The target is the Z-binding domain of human double-stranded RNA-specific adenosine deaminase, an RNA-editing enzyme.

Target sequence: LSIYQDQEQRILKFLEELGEGKATTAHDLSGKLGTPKKEINRVLYSLAKKGKLQKEAGTPPLWKIAV

The binder is a nanobody, which starts as: QVQLVETGGGLVQPGGSLRLSCTASGFTFNGSPMNWVRQAPGKGLEWLSGILGLTGSTYYADSVKGRFTISRDNAKNTLYLQMNSLQPDDTAVYFCAKARRGGLESMINIGGYDYWGQGTQVTVSS

Backbone model:
């Protein structure tokens, strides 16, 4: 798998394990997955564009599995 | 109507292998978190393994880790449990079940499952 496909799976796994309806920040994901926040953000926005995640607006934004 | 139908149980010698199947109908199987649970004679329910619906990530109880493998075939609406190195204390009725929600806490919360199969008997004996 490409490095980006691997990161997509890791982020989706984390959010799925957290539970439907629960959201977290790019900062939390970055710390938990050991991946720079800039890379986490790039993948989060890509997954949201694909309809797999929902972004909740805010400072910082919150991310969760899309319904 | 929702159905979960387990097959593949039977009698096997110690050290043997069995593959259980669970065919689902009446709900959207793709995306559903699915589990295997067993009940040994005279004992309570024991969660064995689960597979998350979105990522397909798999989880195992320590008692079966390394010996059992959960998998799914979404095209066939079928959940599997490959059981290797079976021992007499693996004797039980094995159930497939759908967790209510994704997430590890929901997966291992047996009391909160939406749907259950009727179970298939596995007997490990000389």
């Amino acid at each position: 798998l490409s490095i980006y496909q691997d990161q997509e799976q890791r982020i989706l796994k984390f959010l799925e394990e957290l539970g439907e309806g629960k959201a977290t920040t790019a900062h939390d994901l970055s710390g938990k997955l050991g991946t720079p926040k800039k890379e986490i953000n790039r993948v989060l926005y890509s997954l949201a564009k694909k309809g797999k995640l929902q972004k909740e607006a805010g400072t910082p934004p919150l991310w969760k599995i899309a319904v | 109507q929702v159905q979960l139908v387990e097959t593949g149980g039977g009698l096997v010698q110690p050290g043997g292998s069995l593959r259980l199947s669970c065919t689902a109908s009446g709900f959207t199987f793709n995306g559903s978190p699915m589990n295997w649970v067993r009940q040994a004679p005279g004992k309570g329910l024991e969660w064995l393994s689960g597979i998350l619906g979105l990522t397909g990530s798999t989880y195992y109880a320590d008692s079966v880790k390394g010996r059992f493998t959960i998998s799914r075939d979404n095209a066939k609406n079928t959940l599997y449990l490959q059981m290797n190195s079976l021992q007499p204390d693996d004797t039980a009725v094995y159930f497939c079940a759908k967790a209510r929600r994704g997430g590890l806490e929901s997966m291992i919360n047996i009391g909160g499952y939406d749907y259950w199969g009727q179970g298939t008997q596995v007997t490990v004996s000389s």

The site on the target comprises a helix bearing Gln9, Leu12, Lys13, Glu16 and Glu17, the strand residue Ile65, and the loop residues Gly19, Glu20, Lys22 and Val67. Numbering runs sequentially along each chain and follows no antibody scheme. All structures and binding outcomes here are computer predictions, not measurements. Each round makes substitutions in the best nanobody so far, called the template. The starting design has no reliably modelled position on the target.

Round 1 changes Ser57 to Ala in CDR2, and predicted binding stays equally poor. Removing the hydroxyl leaves the nanobody without a credible pose, so the template is unchanged.

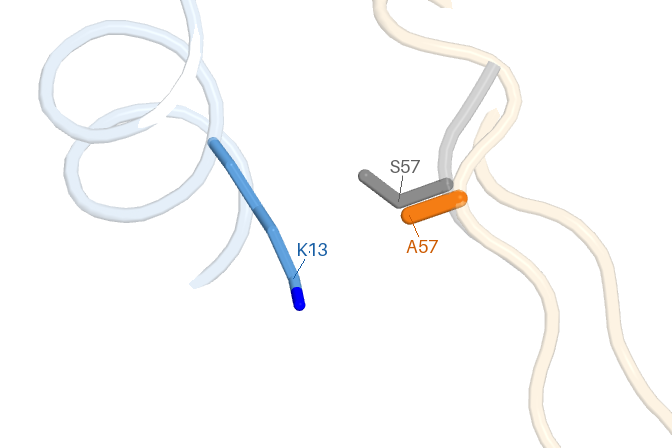
Ser57 to Ala near target Lys13, with the old side chain gray, the new one orange and the target residue blue. Dashes in these pictures mark polar contacts in a single prediction; the text goes by what most predictions agree on, which may be fewer bonds.

Round 2 tries Leu52 to Arg, Gly53 to Tyr and Ser57 to Gln, which together leave predicted binding just as poor. These larger, more polar CDR2 side chains give no dependable contacts to interpret, and none is kept.

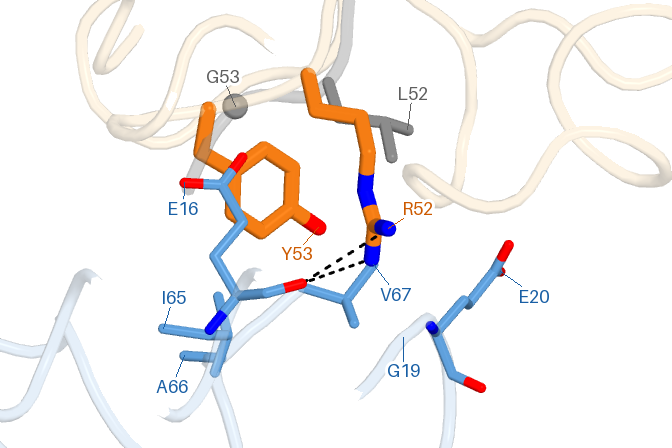
Leu52 to Arg and Gly53 to Tyr near target Glu16, Glu20 and Ile65, with the old binder laid onto the new pose.

Round 3 combines Leu52 to Phe, Ser57 to Thr and Gly102 to Ile, and is predicted to strengthen binding greatly. A defined interface appears. In CDR2, Phe52 lies against target Glu16 and Glu17, and Thr57 against target Lys13. In CDR3, Ile102 rests on target Glu16 while its backbone hydrogen-bonds to target Glu20. Glutamate and lysine have hydrocarbon stems beneath their charged tips, which plausibly suit the added nonpolar surface. The credit cannot be divided, and all three substitutions enter the template.

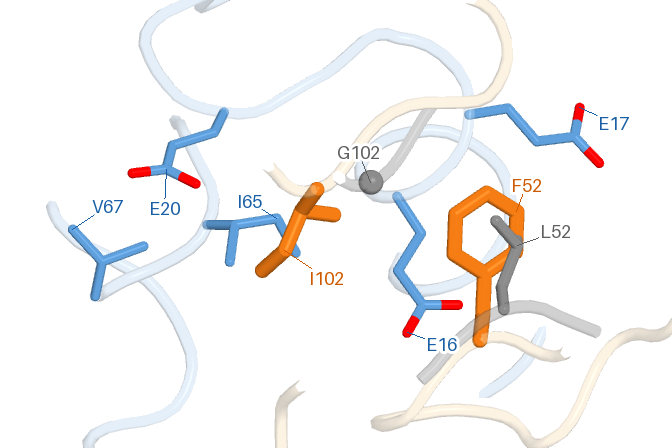
Gly102 to Ile and Leu52 to Phe beside target Glu16, Glu17 and Glu20.

In round 4, Leu54 to Ile, Glu105 to Asp and Ser106 to Tyr are predicted to weaken binding. Like leucine, Ile54 touches target Glu16 and Ile65 and makes a backbone hydrogen bond to the glutamate. The shorter Asp105 loses a marginal contact with target Lys22, and position 106 stays unengaged. Elsewhere, hydrogen bonds form to target Gln9 and Lys13, but binder Arg101 and Ile102 lose contacts with target Glu20. A looser CDR3 may explain the decline. The template stands.

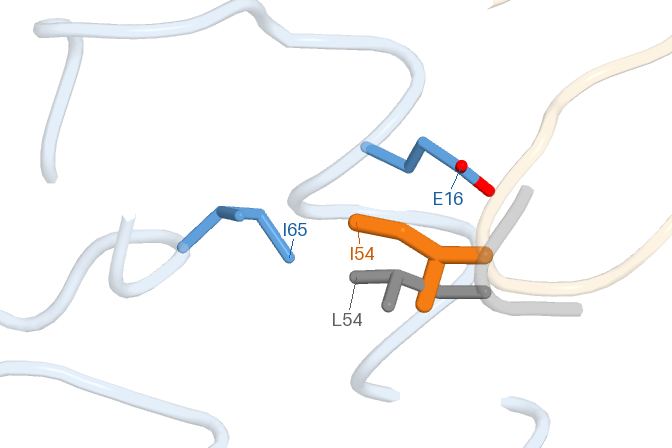
Leu54 to Ile beside target Glu16 and Ile65.

Round 5 makes Phe52 to Leu, Leu54 to Ile and Met107 to Leu, and predicted binding weakens. Leu52 reaches target Glu16 but not Glu17, Ile54 keeps the old contacts, and position 107 has no lasting contact either way. Binder Ile102 shifts from target Glu16 toward Gly19 and Glu20, giving up its backbone pairing with Glu20. That shift may matter, though its cause is not isolated. The set is dropped.

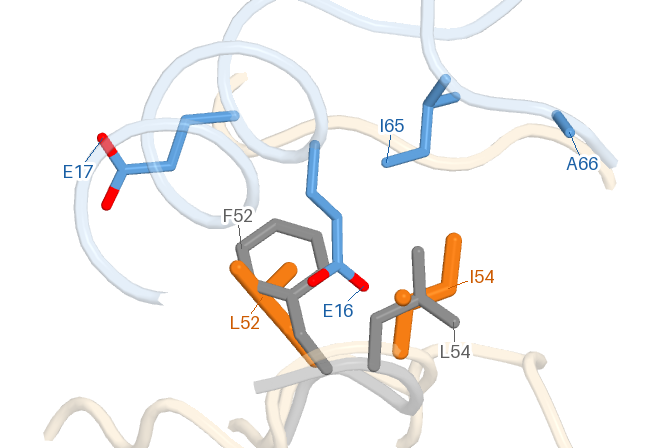
Leu54 to Ile and Phe52 to Leu with target Glu16, Glu17 and Ile65.

Round 6, with Pro33 to Gly, Leu54 to Ile and Ser106 to Tyr, is predicted to weaken binding sharply. The pose becomes uncertain, and the template is retained. Binder Pro33 has no steady target contact, so any contribution from it is probably indirect: replacing rigid proline with flexible glycine may loosen CDR1.

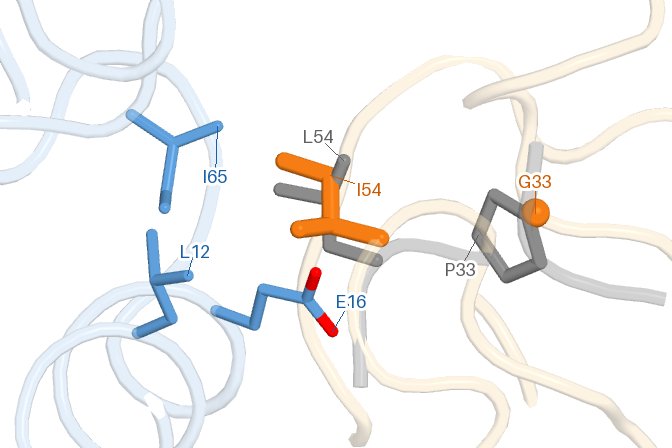
Leu54 to Ile and Pro33 to Gly with target Leu12, Glu16 and Ile65.

Round 7 introduces Phe52 to Arg, Gly53 to Lys and Arg101 to Leu, and predicted binding is far weaker. In the template, Phe52 covers target Glu16 and Glu17, Gly53 grazes Glu16, and Arg101 leans on target Glu20. The variant has no trustworthy pose and is discarded. Placing positive side chains near an acidic patch does not guarantee a fit, perhaps because there is too little room for them.

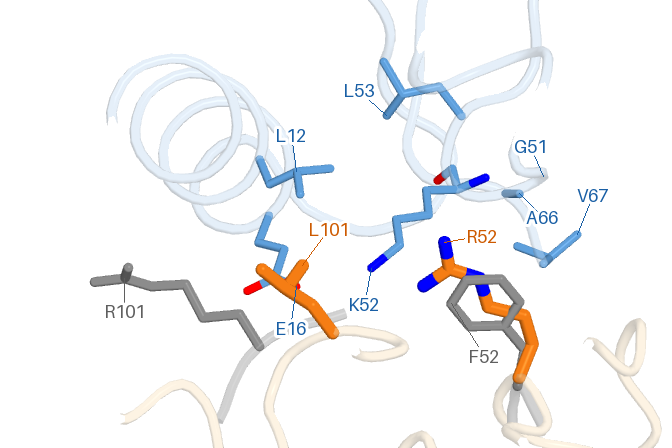
Phe52 to Arg and Arg101 to Leu with target Leu12, Glu16 and Val67, the old binder overlaid on the new pose.

In round 8, Leu54 to Ile, Arg100 to Ala and Ser106 to Tyr are predicted to strengthen binding. Ile54 now reaches target Leu12 as well as Glu16 and Ile65, spanning a small hydrophobic patch. Ala100 gives up arginine's faint contact with target Glu20, Tyr106 remains unengaged, and binder Glu105 gains a salt bridge to target Lys22. The substitutions at 54 and 106 also appear in rounds 4 and 6, so removing Arg100 may be what helps CDR3 settle, although it is not tested alone. All three are carried forward.

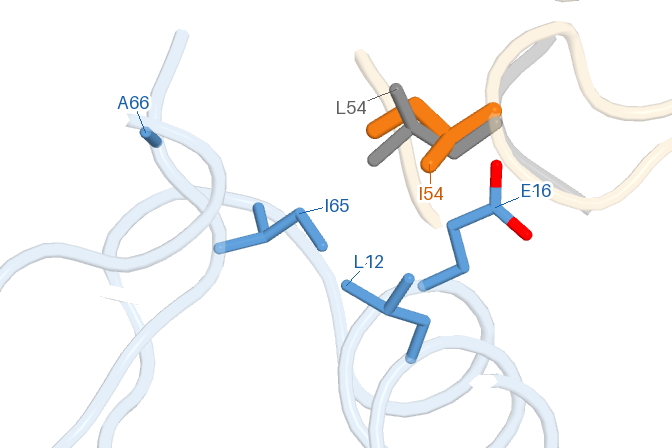
Leu54 to Ile among target Leu12, Glu16 and Ile65.

Round 9 tests Ile54 to Trp, Tyr59 to Lys and Glu105 to Trp, a combination predicted to weaken binding greatly. Trp54 extends to target Lys52 and Ala66, and Lys59 replaces tyrosine's hydrogen bond and packing at target Glu17 with a salt bridge. However, Trp105 forfeits the bridge to target Lys22, binder Thr57 leaves target Lys13, and CDR3 loses backbone hydrogen bonds to target Glu16 and Glu20. The new contacts apparently cannot repay these losses, and the template stays.

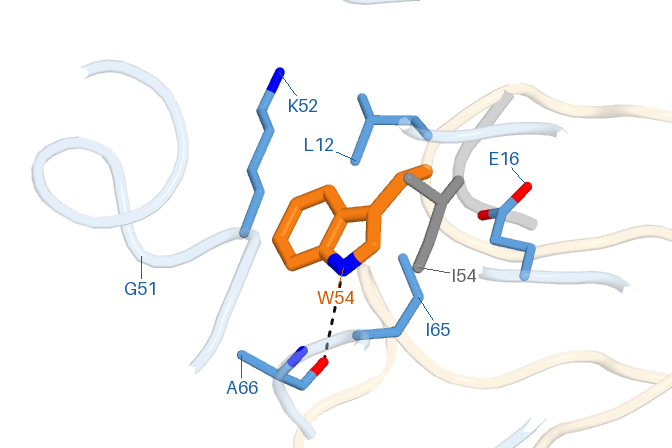
Ile54 to Trp with target Leu12, Glu16, Lys52, Ile65 and Ala66.

Round 10 changes only Ile108 to Leu and is predicted to strengthen binding slightly. Neither side chain holds a contact with the target, so the interface does not explain the gain. Leu108 joins the template.

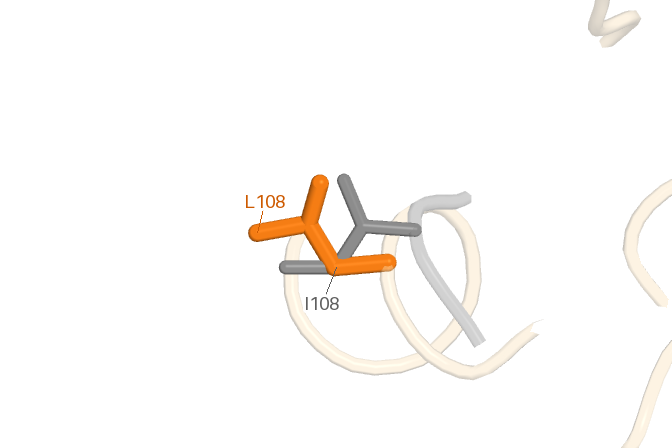
Ile108 to Leu, with no target residue near enough to draw.

Round 11 makes Phe52 to Leu alone, leaving predicted binding about the same. Leucine keeps target Glu16 and loses Glu17. Binder Gly53 and Thr55 gain backbone hydrogen bonds to target Glu16 and Gln9 respectively, perhaps offsetting contacts that Thr55 and Gly103 lose with Glu16. The aromatic ring thus seems dispensable here, though the template keeps Phe52.

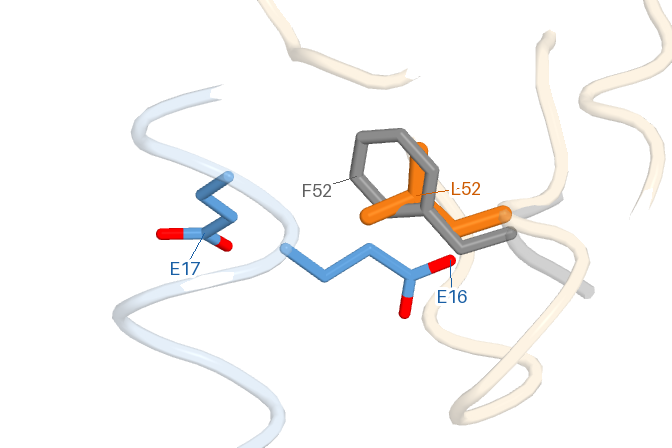
Phe52 to Leu beside target Glu16 and Glu17.

In round 12, Ile54 to Leu, Ile102 to Gly and Leu108 to Ile are predicted to weaken binding severely. Leu54 misses target Leu12. Gly102 preserves the backbone hydrogen bonds to target Glu20 but has no side chain to lay on Glu16, and binder Gly103 loses its pairing with that residue. Position 108, still out of contact, has only a slight effect alone, so lost packing at 54 or 102 is the likelier cause. Nothing is kept.

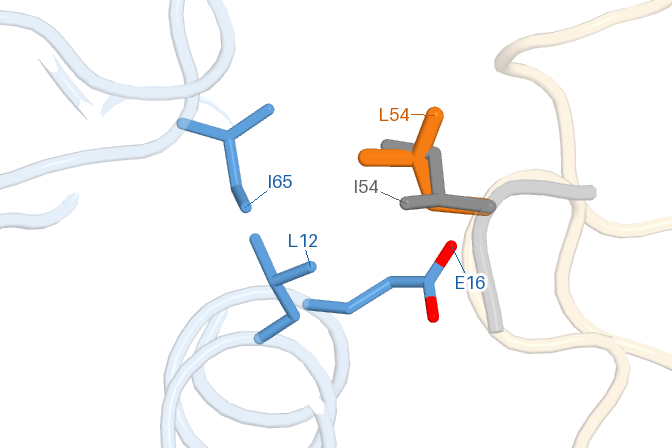
Ile54 to Leu with target Leu12, Glu16 and Ile65.

Round 13 combines Phe52 to Leu, Ala100 to Arg and Leu108 to Ile, and predicted binding weakens greatly. Arg100 only brushes target Glu20, and Ile108 stays unengaged. Binder positions 52 and 59 stop packing against target Glu17, as does Arg101 against target Glu20. Since the changes at 52 and 108 matter little separately, suspicion falls on Arg100, alone or in combination. The template holds.

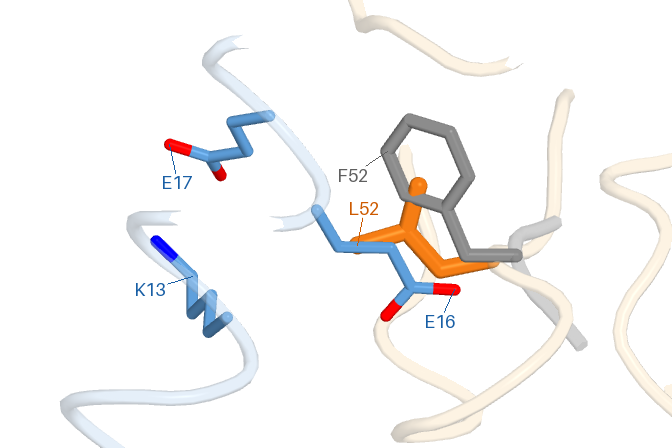
Phe52 to Leu near target Lys13, Glu16 and Glu17.

Round 14, with Phe52 to Leu, Ile54 to Leu and Ala100 to Arg, is predicted to weaken binding. Leu52 loses target Glu17, Leu54 loses target Leu12, and Arg100 finds no stable partner. Binder Gly53 and Leu104 gain contacts, while Gly103 loses its backbone bond to target Glu16. This fits a preference for Ile54 or Ala100 without separating them, and both remain in the template.

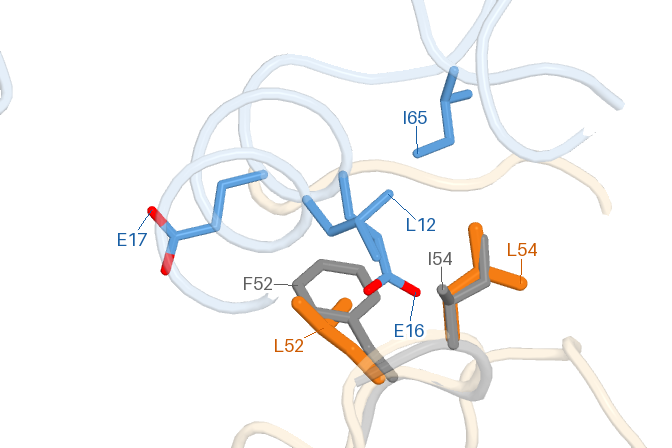
Ile54 to Leu and Phe52 to Leu with target Leu12, Glu16, Glu17 and Ile65.

Round 15 tries Ile54 to Asn, Thr55 to His and Thr57 to Glu, and much weaker binding is predicted. No reliable pose remains, so the set is rejected. In the template, Thr55 nestles against target Leu12, Lys13 and Glu16, hydrogen-bonding to Glu16 through both backbone and side chain. Histidine may be too large there, and polar asparagine may suit the hydrophobic patch poorly. Glu57 could in principle pair with target Lys13, which Thr57 touches, but it does not rescue the design.

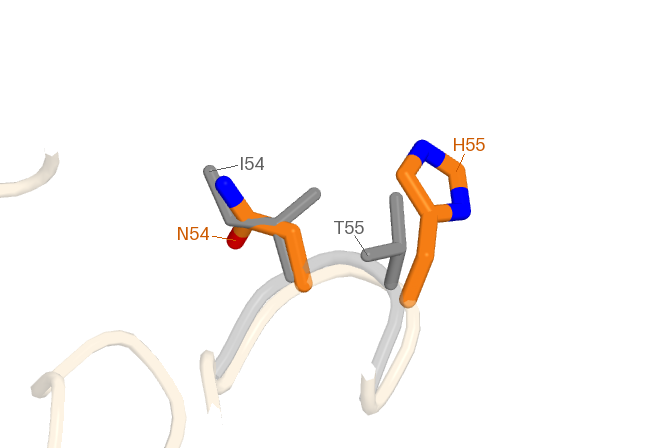
Thr55 to His and Ile54 to Asn, with the old binder laid onto the new pose and no target residue close enough to draw.

Round 16 changes Gly103 to Lys, which is predicted to weaken binding greatly. Gly103 pairs its backbone with that of target Glu16, whereas the lysine variant cannot be placed with confidence. This close approach probably needs glycine's small size or conformational freedom. The template keeps glycine.

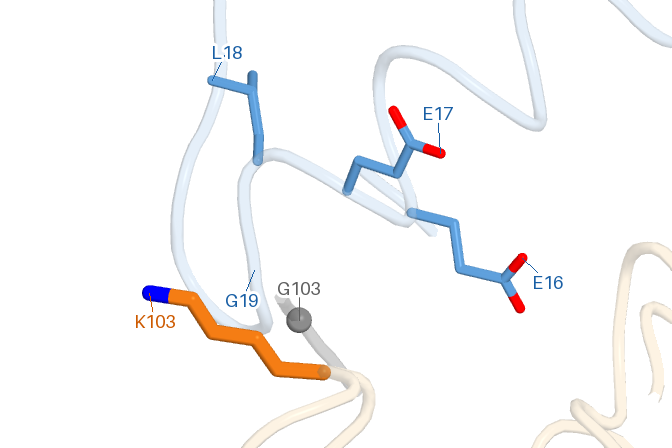
Gly103 to Lys beside target Glu16, Glu17, Leu18 and Gly19.

The best design overall is the template from round 10, carrying Leu52 to Phe, Leu54 to Ile, Ser57 to Thr, Arg100 to Ala, Gly102 to Ile, Ser106 to Tyr and Ile108 to Leu. Its predicted binding is far stronger than that of the starting design, with moderate confidence in the modelled interface.

Final sequence: QVQLVETGGGLVQPGGSLRLSCTASGFTFNGSPMNWVRQAPGKGLEWLSGIFGITGTTYYADSVKGRFTISRDNAKNTLYLQMNSLQPDDTAVYFCAKAARIGLEYMLNIGGYDYWGQGTQVTVSS

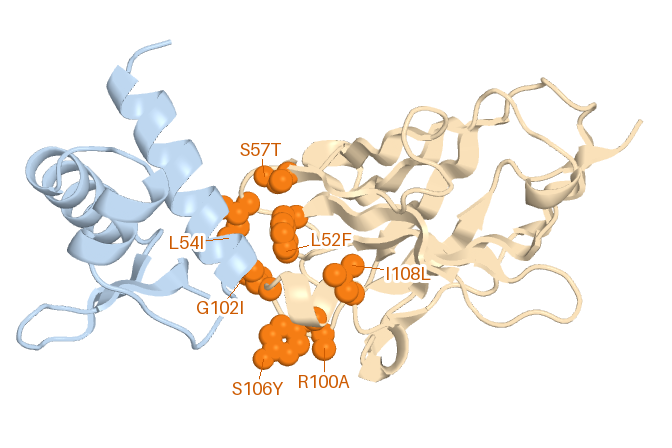
The final complex, with the target pale blue, the binder pale orange and side chains that differ from the start as orange spheres.

The predictions favor a binder that surrounds target Glu16 with CDR2 and CDR3. In CDR2, they favor a nonpolar side chain at 52, either Phe or Leu, and Ile54 against target Leu12 and Ile65. Compact threonines at 55 and 57 lie along the helix, and Tyr59 meets target Glu17. In CDR3, the backbones of Ile102, Gly103 and Leu104 pair with those of target Glu20, Glu16 and Glu17 respectively, flanked by Arg101 on target Glu20 and an acidic Glu105 reaching target Lys22. A small residue at 100 appears preferable, as does leucine, slightly, at 108. Most of these preferences come from grouped substitutions and remain inferences. The clearest thing to avoid is lysine in place of Gly103. The predictions also caution against removing the Ile102 side chain, replacing Pro33 with glycine, and crowding CDR2 with bulky or charged residues at the expense of its packing and the backbone hydrogen bonds of CDR3.